Tuning a helical minibinder against a bacterial carrier domain

Target, a bacterial carrier domain-containing protein: MLDNHPQILSVVQEVIHQSSGVSLDRITPESTLFDDLAIDSIDMVDILFNLERKYAIELKIGEIEQYSKAEMGNEPFEIDQVITEKGLEVLRRIIPEIDATKLVQGITIHDIIRLITVRSLANMVAVQIDKKNS

Starting binder, 87 residues: MDKEIRRMYELSKERFKDLFEEHPEAEEILLKALELAEKQGVENADDIFTELNKEAEELLKDTDPSKVEDFKFMLFLIKERYRRRNQ

Backbone model:
Amino acid sequence: MLDNHPQILSVVQEVIHQSSGVSLDRITPESTLFDDLAIDSIDMVDILFNLERKYAIELKIGEIEQYSKAEMGNEPFEIDQVITEKGLEVLRRIIPEIDATKLVQGITIHDIIRLITVRSLANMVAVQIDKKNS
Amino acid sequence: MDKEIRRMYELSKERFKDLFEEHPEAEEILLKALELAEKQGVENADDIFTELNKEAEELLKDTDPSKVEDFKFMLFLIKERYRRRNQ
């Protein structure tokens, strides 16, 4: 968990800064990567690969959907790409770093990816470090 | 193939080397997505990206779900590059 790795947040902020050129003072823990910081796709790939190399971990952002579905039992997480009400409840619990006011009816899984924040990414790094050390 | 698209392809080949060896058709799906992302003003682009994502899900239905979601995230990044160039 991120609380057990107090240095990870600052490391993630620095990697984002170096890969994207976005100034450090704009890279707040609450900043969304795709919208607030306007990280483009190639910068996103560079950020992920640099973090993976630095910590010898695998970062799989796409696993958010898999983790959410594991909490759903037999109920659908999405219908026609739109996240169900049960799916939104699960997301609020498993990714509390996302602004809950934006988890409204009608959003899609791609909308969730666009809501991932700097803190969300740092927490993913911490989780993967904990898994590697298990 | 423009410079950034070529870079995405080379990085994807490295990341998904084992997946492409086991399922060469997954690399074809990736290449179709990259070819589409090089274009501008494609009328039905969202439908084509959606169909490519569905093809990947069907092709890889017996593959480790974590690897499938990782591959689908790369397809999402390719789609996002197209969308930003066509704003």

The target site is a hydrophobic patch, including F34, I42, M44, V45, F49, I61 and I113, with charged residues such as E52, K60, E65 and R114 around it. The binder covers it with helices 1 and 4. Every structure and binding effect here is computed, not measured. Each step changes the reference, meaning the best design so far, and is compared with it. Changes always refer to binder residues.

The short version for step 1, T50V with M74L: likely much worse binding. Binder T50 only grazes target Q81, while M74 rests on target V45. The variant has no reliable pose. Branched leucine may fit less well than flexible methionine, but either change could be responsible.

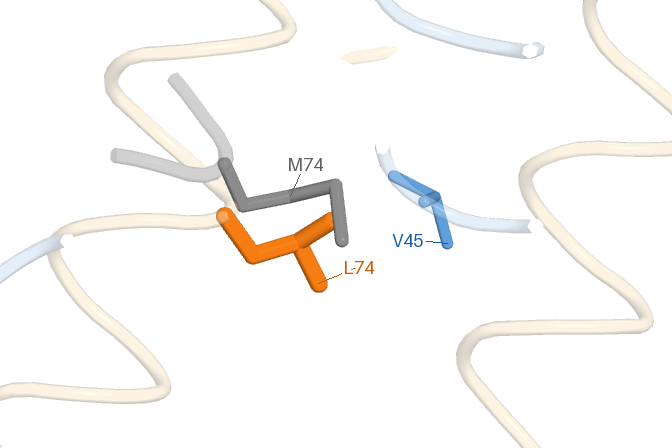
M74L beside target V45, with the old side chain gray, the new one orange and target residues blue. Only one of the repeated predictions is pictured each time, with dashes for its possible hydrogen bonds; the text goes by what most predictions agree on, which may be fewer bonds.

What step 2, K67R, E69K and L77Q, does to predicted binding is weaken it sharply. No convincing pose remains. In the reference, binder L77 sits against target F34, S41 and M44, a largely greasy spot that probably suits polar glutamine poorly. Binder E69 lies on target G62 and K67 has no steady contact; their share is unknown.

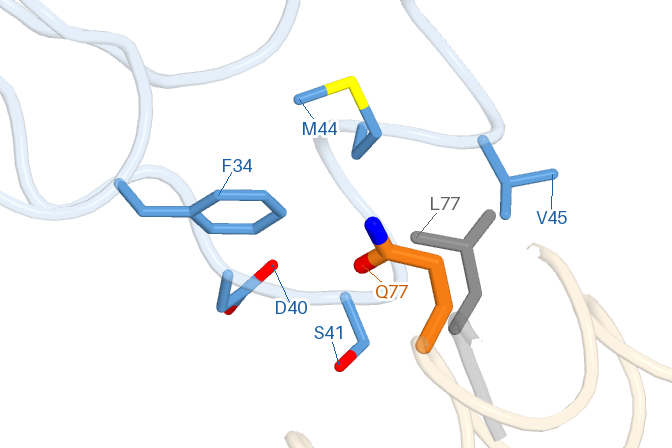
L77Q with target F34, S41 and M44.

Step 3, F73I with E80T, appears to impair modelled binding severely. Binder F73 packs against target I61 and I113, and E80 forms a salt bridge with target R114. Giving up both the ring and the charge could explain why the model cannot place this variant confidently.

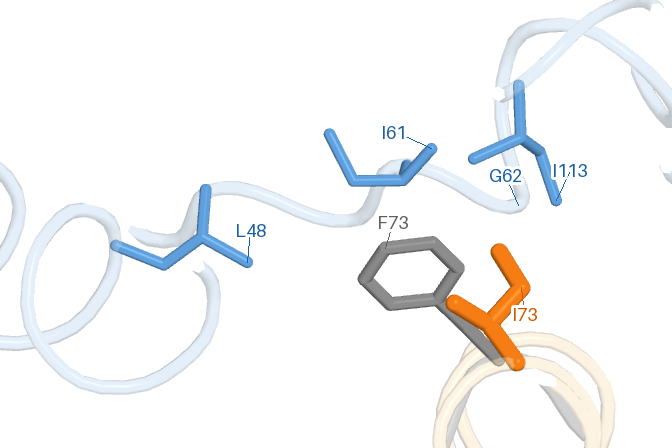
F73I with target I61 and I113.

For step 4, S66R, K72M and E80I, the short version is likely much worse binding, again without a dependable pose. Binder S66 hydrogen bonds to target K60 and E63, where arginine may be too bulky. Isoleucine at 80 cannot pair with target R114, and binder K72 has no stable contact to lose.

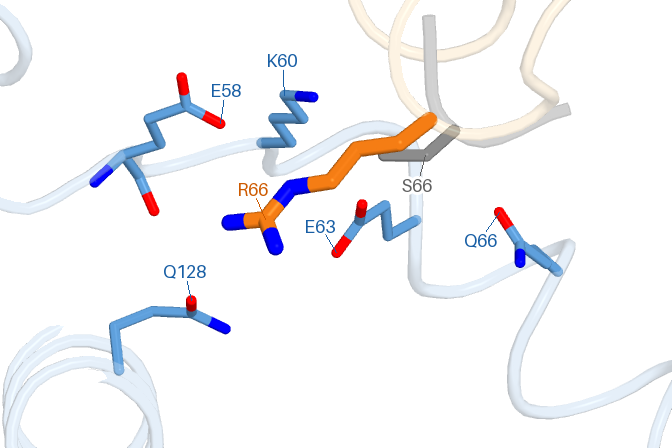
S66R, laid onto the earlier design's pose, with target K60, E63 and Q66.

What K54Y, S66D and F73R do to predicted binding in step 5 is weaken it greatly. The pose is uncertain, but arginine would put a charge against target I61 and I113, and aspartate would sit near the like-charged target E63. Binder K54 is not a steady interface residue.

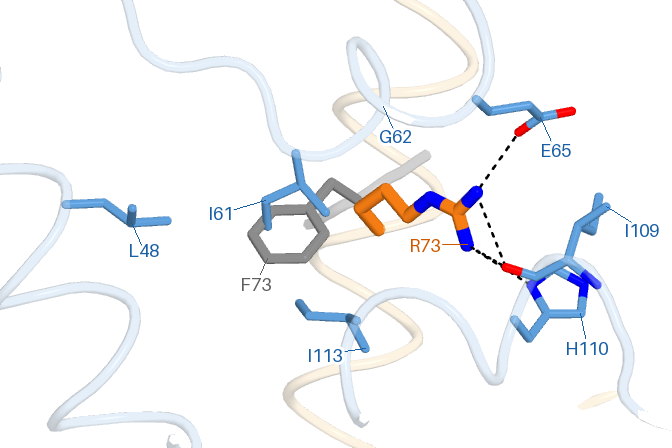
F73R with target L48, I61 and I113.

Step 6, R15T, K67L and E69A, appears to have no real effect on predicted binding. Binder R15 gives up its packing on target F49, its salt bridge to E52 and its hydrogen bond to the L59 backbone. Meanwhile binder A69 lies on target G62 and E63 without the old repulsion from E65, and binder D70 gains a salt bridge to target K60. Position 67 stays uninvolved. Gains and losses may cancel, and the reference is still the starting design.

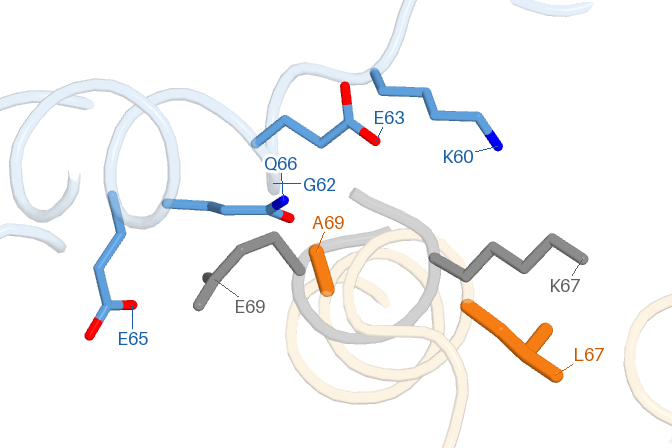
E69A and K67L with target G62, E63 and E65.

The short version for step 7, M8L, D47E and E69Q: likely much better binding. Binder L8 packs on target S41 and I42, which methionine only brushed. Binder Q69 keeps the contact with target G62 and now rests on E65 with no charge conflict, while E47 makes no steady contact. Packing and charge relief could both help, despite a lost salt bridge between binder R7 and target D46. All three changes enter the reference.

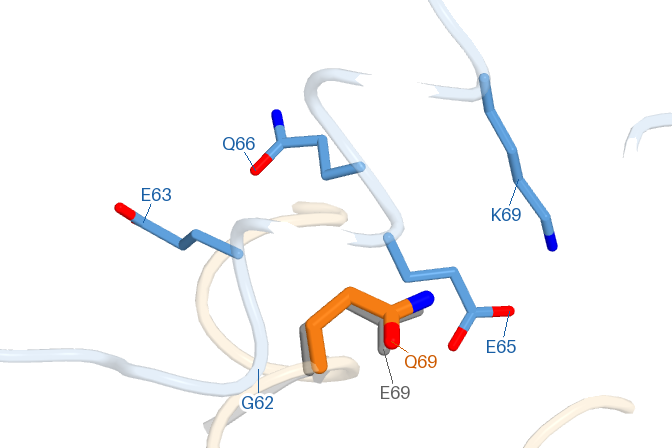
E69Q with target G62, E65 and Q66.

What Q69G does to predicted binding in step 8 is strengthen it. Where glutamine pressed on target G62 and E65, glycine scarcely reaches G62 and Q66. Elsewhere, binder F73 gains target L48, and binder E57 pairs with target K69. Glycine usually costs helix stability, but removing this side chain may let the neighbours settle better. G69 is carried forward.

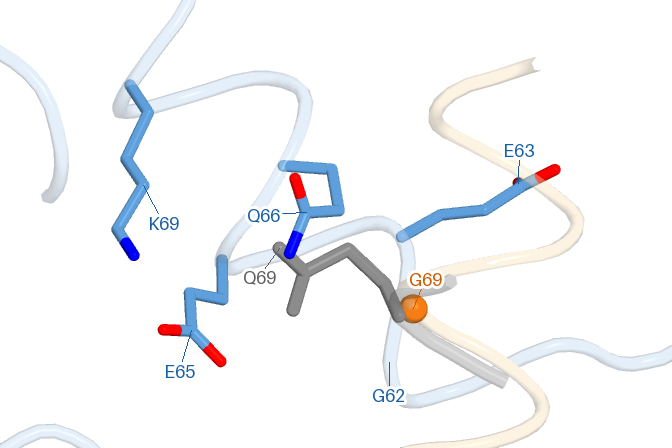
Q69G with target G62, E65 and Q66.

Step 9, R15F, G69P and R84Q, appears to impair modelled binding badly, leaving no trustworthy pose. Phenylalanine cannot keep binder R15's salt bridge to target E52, proline may distort helix 4, and glutamine may fall short of target A38 and D40, which binder R84 reaches. Step 6 tolerated losing R15, so that alone is an unconvincing explanation.

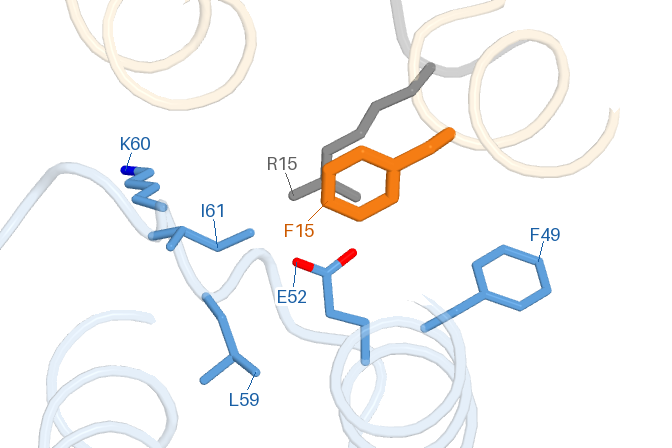
R15F with target F49, E52 and L59.

In short, step 10, E57I, F73R and F76R, likely binds much worse. Binder F73 and F76 together cover target F34, L48, I61, H110 and I113, and two arginines would bring charge into that mostly nonpolar surface. Binder E57's salt bridge to target K69 is also removed. No pose is reliable enough to check this reading.

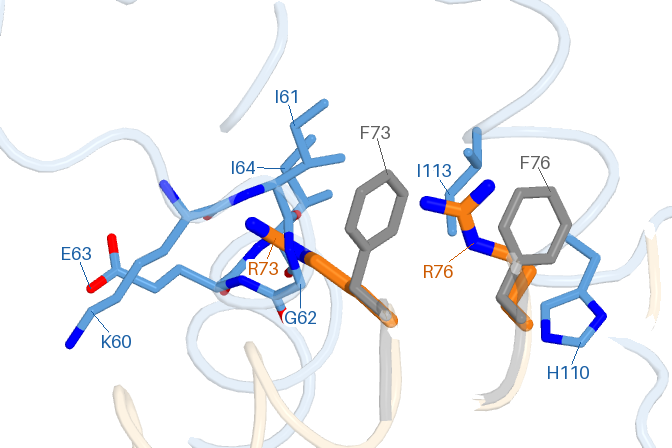
F73R and F76R, laid onto the earlier design's pose, with target I61, H110 and I113.

What R83P does to predicted binding in step 11 is weaken it sharply. Binder R83 sits unfavorably near target R114, and proline makes no steady contact. However, binder R84 now loses target A38 and approaches R114 itself, and binder F73 leaves target F34. Proline lacks the backbone NH that a helix needs, so it probably disturbs the end of helix 4.

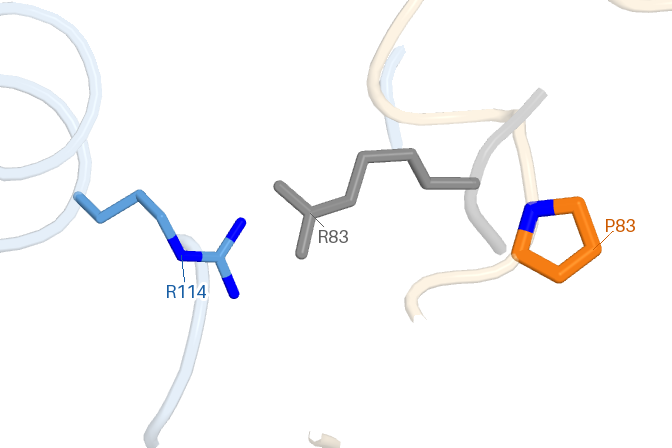
R83P with target R114.

Step 12, E4S, E57R and F76L, appears to impair predicted binding heavily. Binder L76 touches target I109 and I113 but gives up F34 and H110, and binder F73 loses target F34 and L48. Binder position 57 swaps its salt bridge from target K69 to E78, while position 4 still only skims target I42. The missing ring is a plausible cause, though it is not tested alone.

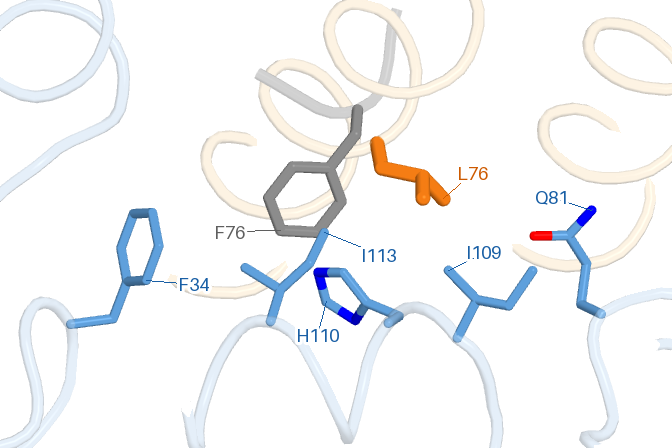
F76L with target F34, I109, H110 and I113.

The short version for step 13, K79R with R84Y: likely worse binding. Either side chain at binder 79 hardly touches target H110. Tyrosine at 84 holds no steady contact, whereas arginine packed on target A38 and D40 and hydrogen bonded to the A38 backbone. Losing that grip on the loop seems the likelier cause.

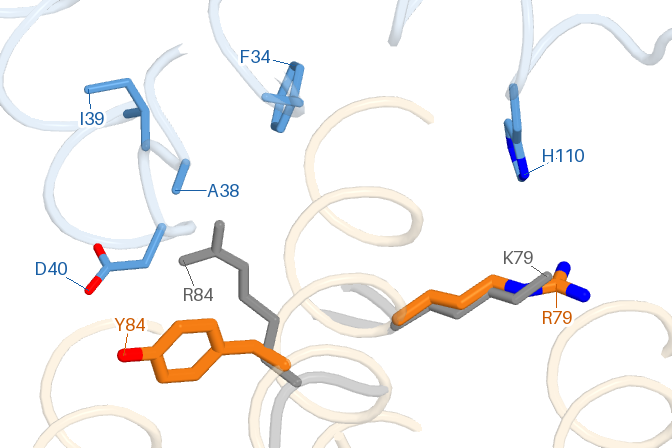
R84Y and K79R with target A38, D40 and H110.

What I78V and R81M do to predicted binding in step 14 is strengthen it. Binder R81 only grazed target S41, but methionine packs on both S41 and I42, a sensible match for a flexible nonpolar side chain. Binder F73 trades target L48 for M44. Position 78 has no steady target contact either way, though it could act through the fold. Both changes join the reference.

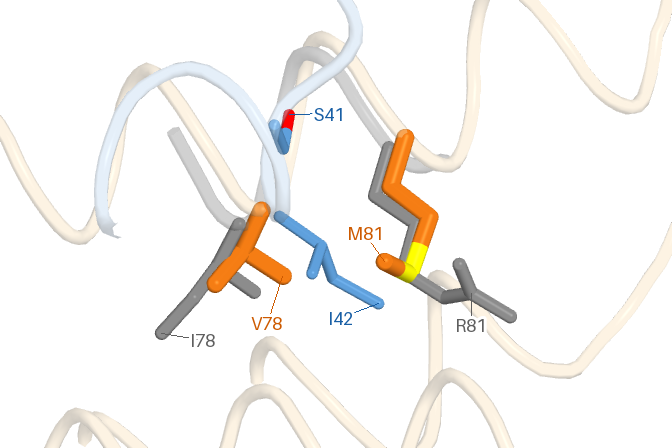
R81M and I78V with target S41 and I42.

Step 15, D70W, F76N and M81G, appears to impair modelled binding greatly. Binder D70 rested on target K60, while tryptophan spreads over target L48, F49, E52, I61 and G62 and adds hydrogen bonds. But the pose shifts, binder N76 keeps only target H110, and binder G81 replaces packing with a backbone hydrogen bond to target S41. Helix 1 also loses some contacts. The new surface apparently does not repay these losses.

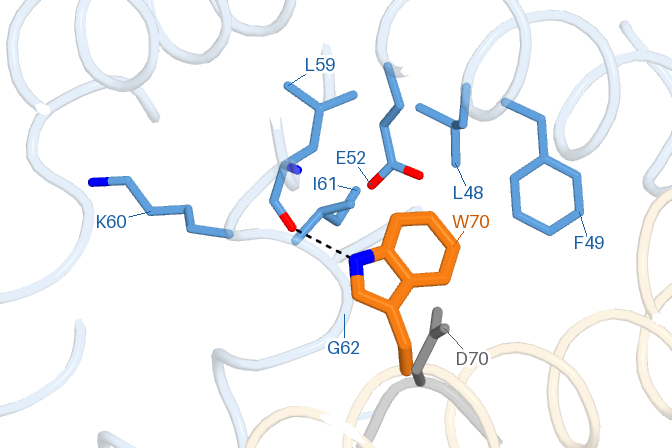
D70W with target L48, F49, E52 and I61.

For step 16, T50H with E80D, the short version is likely no change. Binder H50 still packs on target Q81 but loses threonine's hydrogen bond. Binder D80 leaves target F34 yet keeps the salt bridge to R114, which suggests that charge matters more than length here. The reference stays.

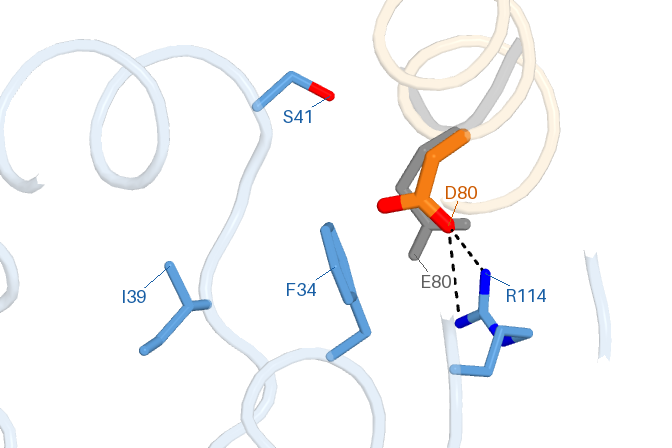
E80D with target F34 and R114.

The best design comes from step 14 and carries M8L, D47E, E69G, I78V and R81M. It has a confidently modelled interface and is predicted to bind much better than the start: MDKEIRRLYELSKERFKDLFEEHPEAEEILLKALELAEKQGVENADEIFTELNKEAEELLKDTDPSKVGDFKFMLFLVKEMYRRRNQ

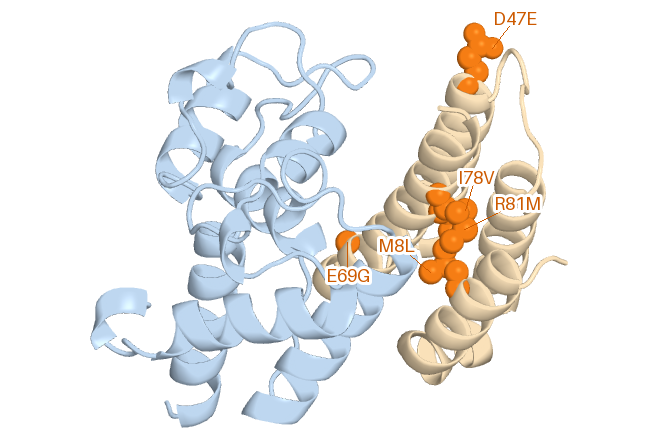
The whole final complex, target pale blue and binder pale orange, with side chains that differ from the start as orange spheres.

The predictions favor a hydrophobic face on binder helix 4: aromatic F73 and F76 against target F34 and I113, L77 against F34 and M44, and methionines at 74 and 81 against V45 and I42. Binder L11 adds cover on target V45 and F49. Around this core they favor a small polar residue at binder 66, an acid at 80 facing target R114, and arginine at 84 for the target's A38 loop. Most of these preferences are inferred from combined changes.

The isolated results favor glycine over glutamine at binder 69, opposite target G62, and argue against proline at 83. More tentatively, avoid an acid close to target E65, charged or polar replacements in the core, and trading the existing aromatic contacts for bulk elsewhere.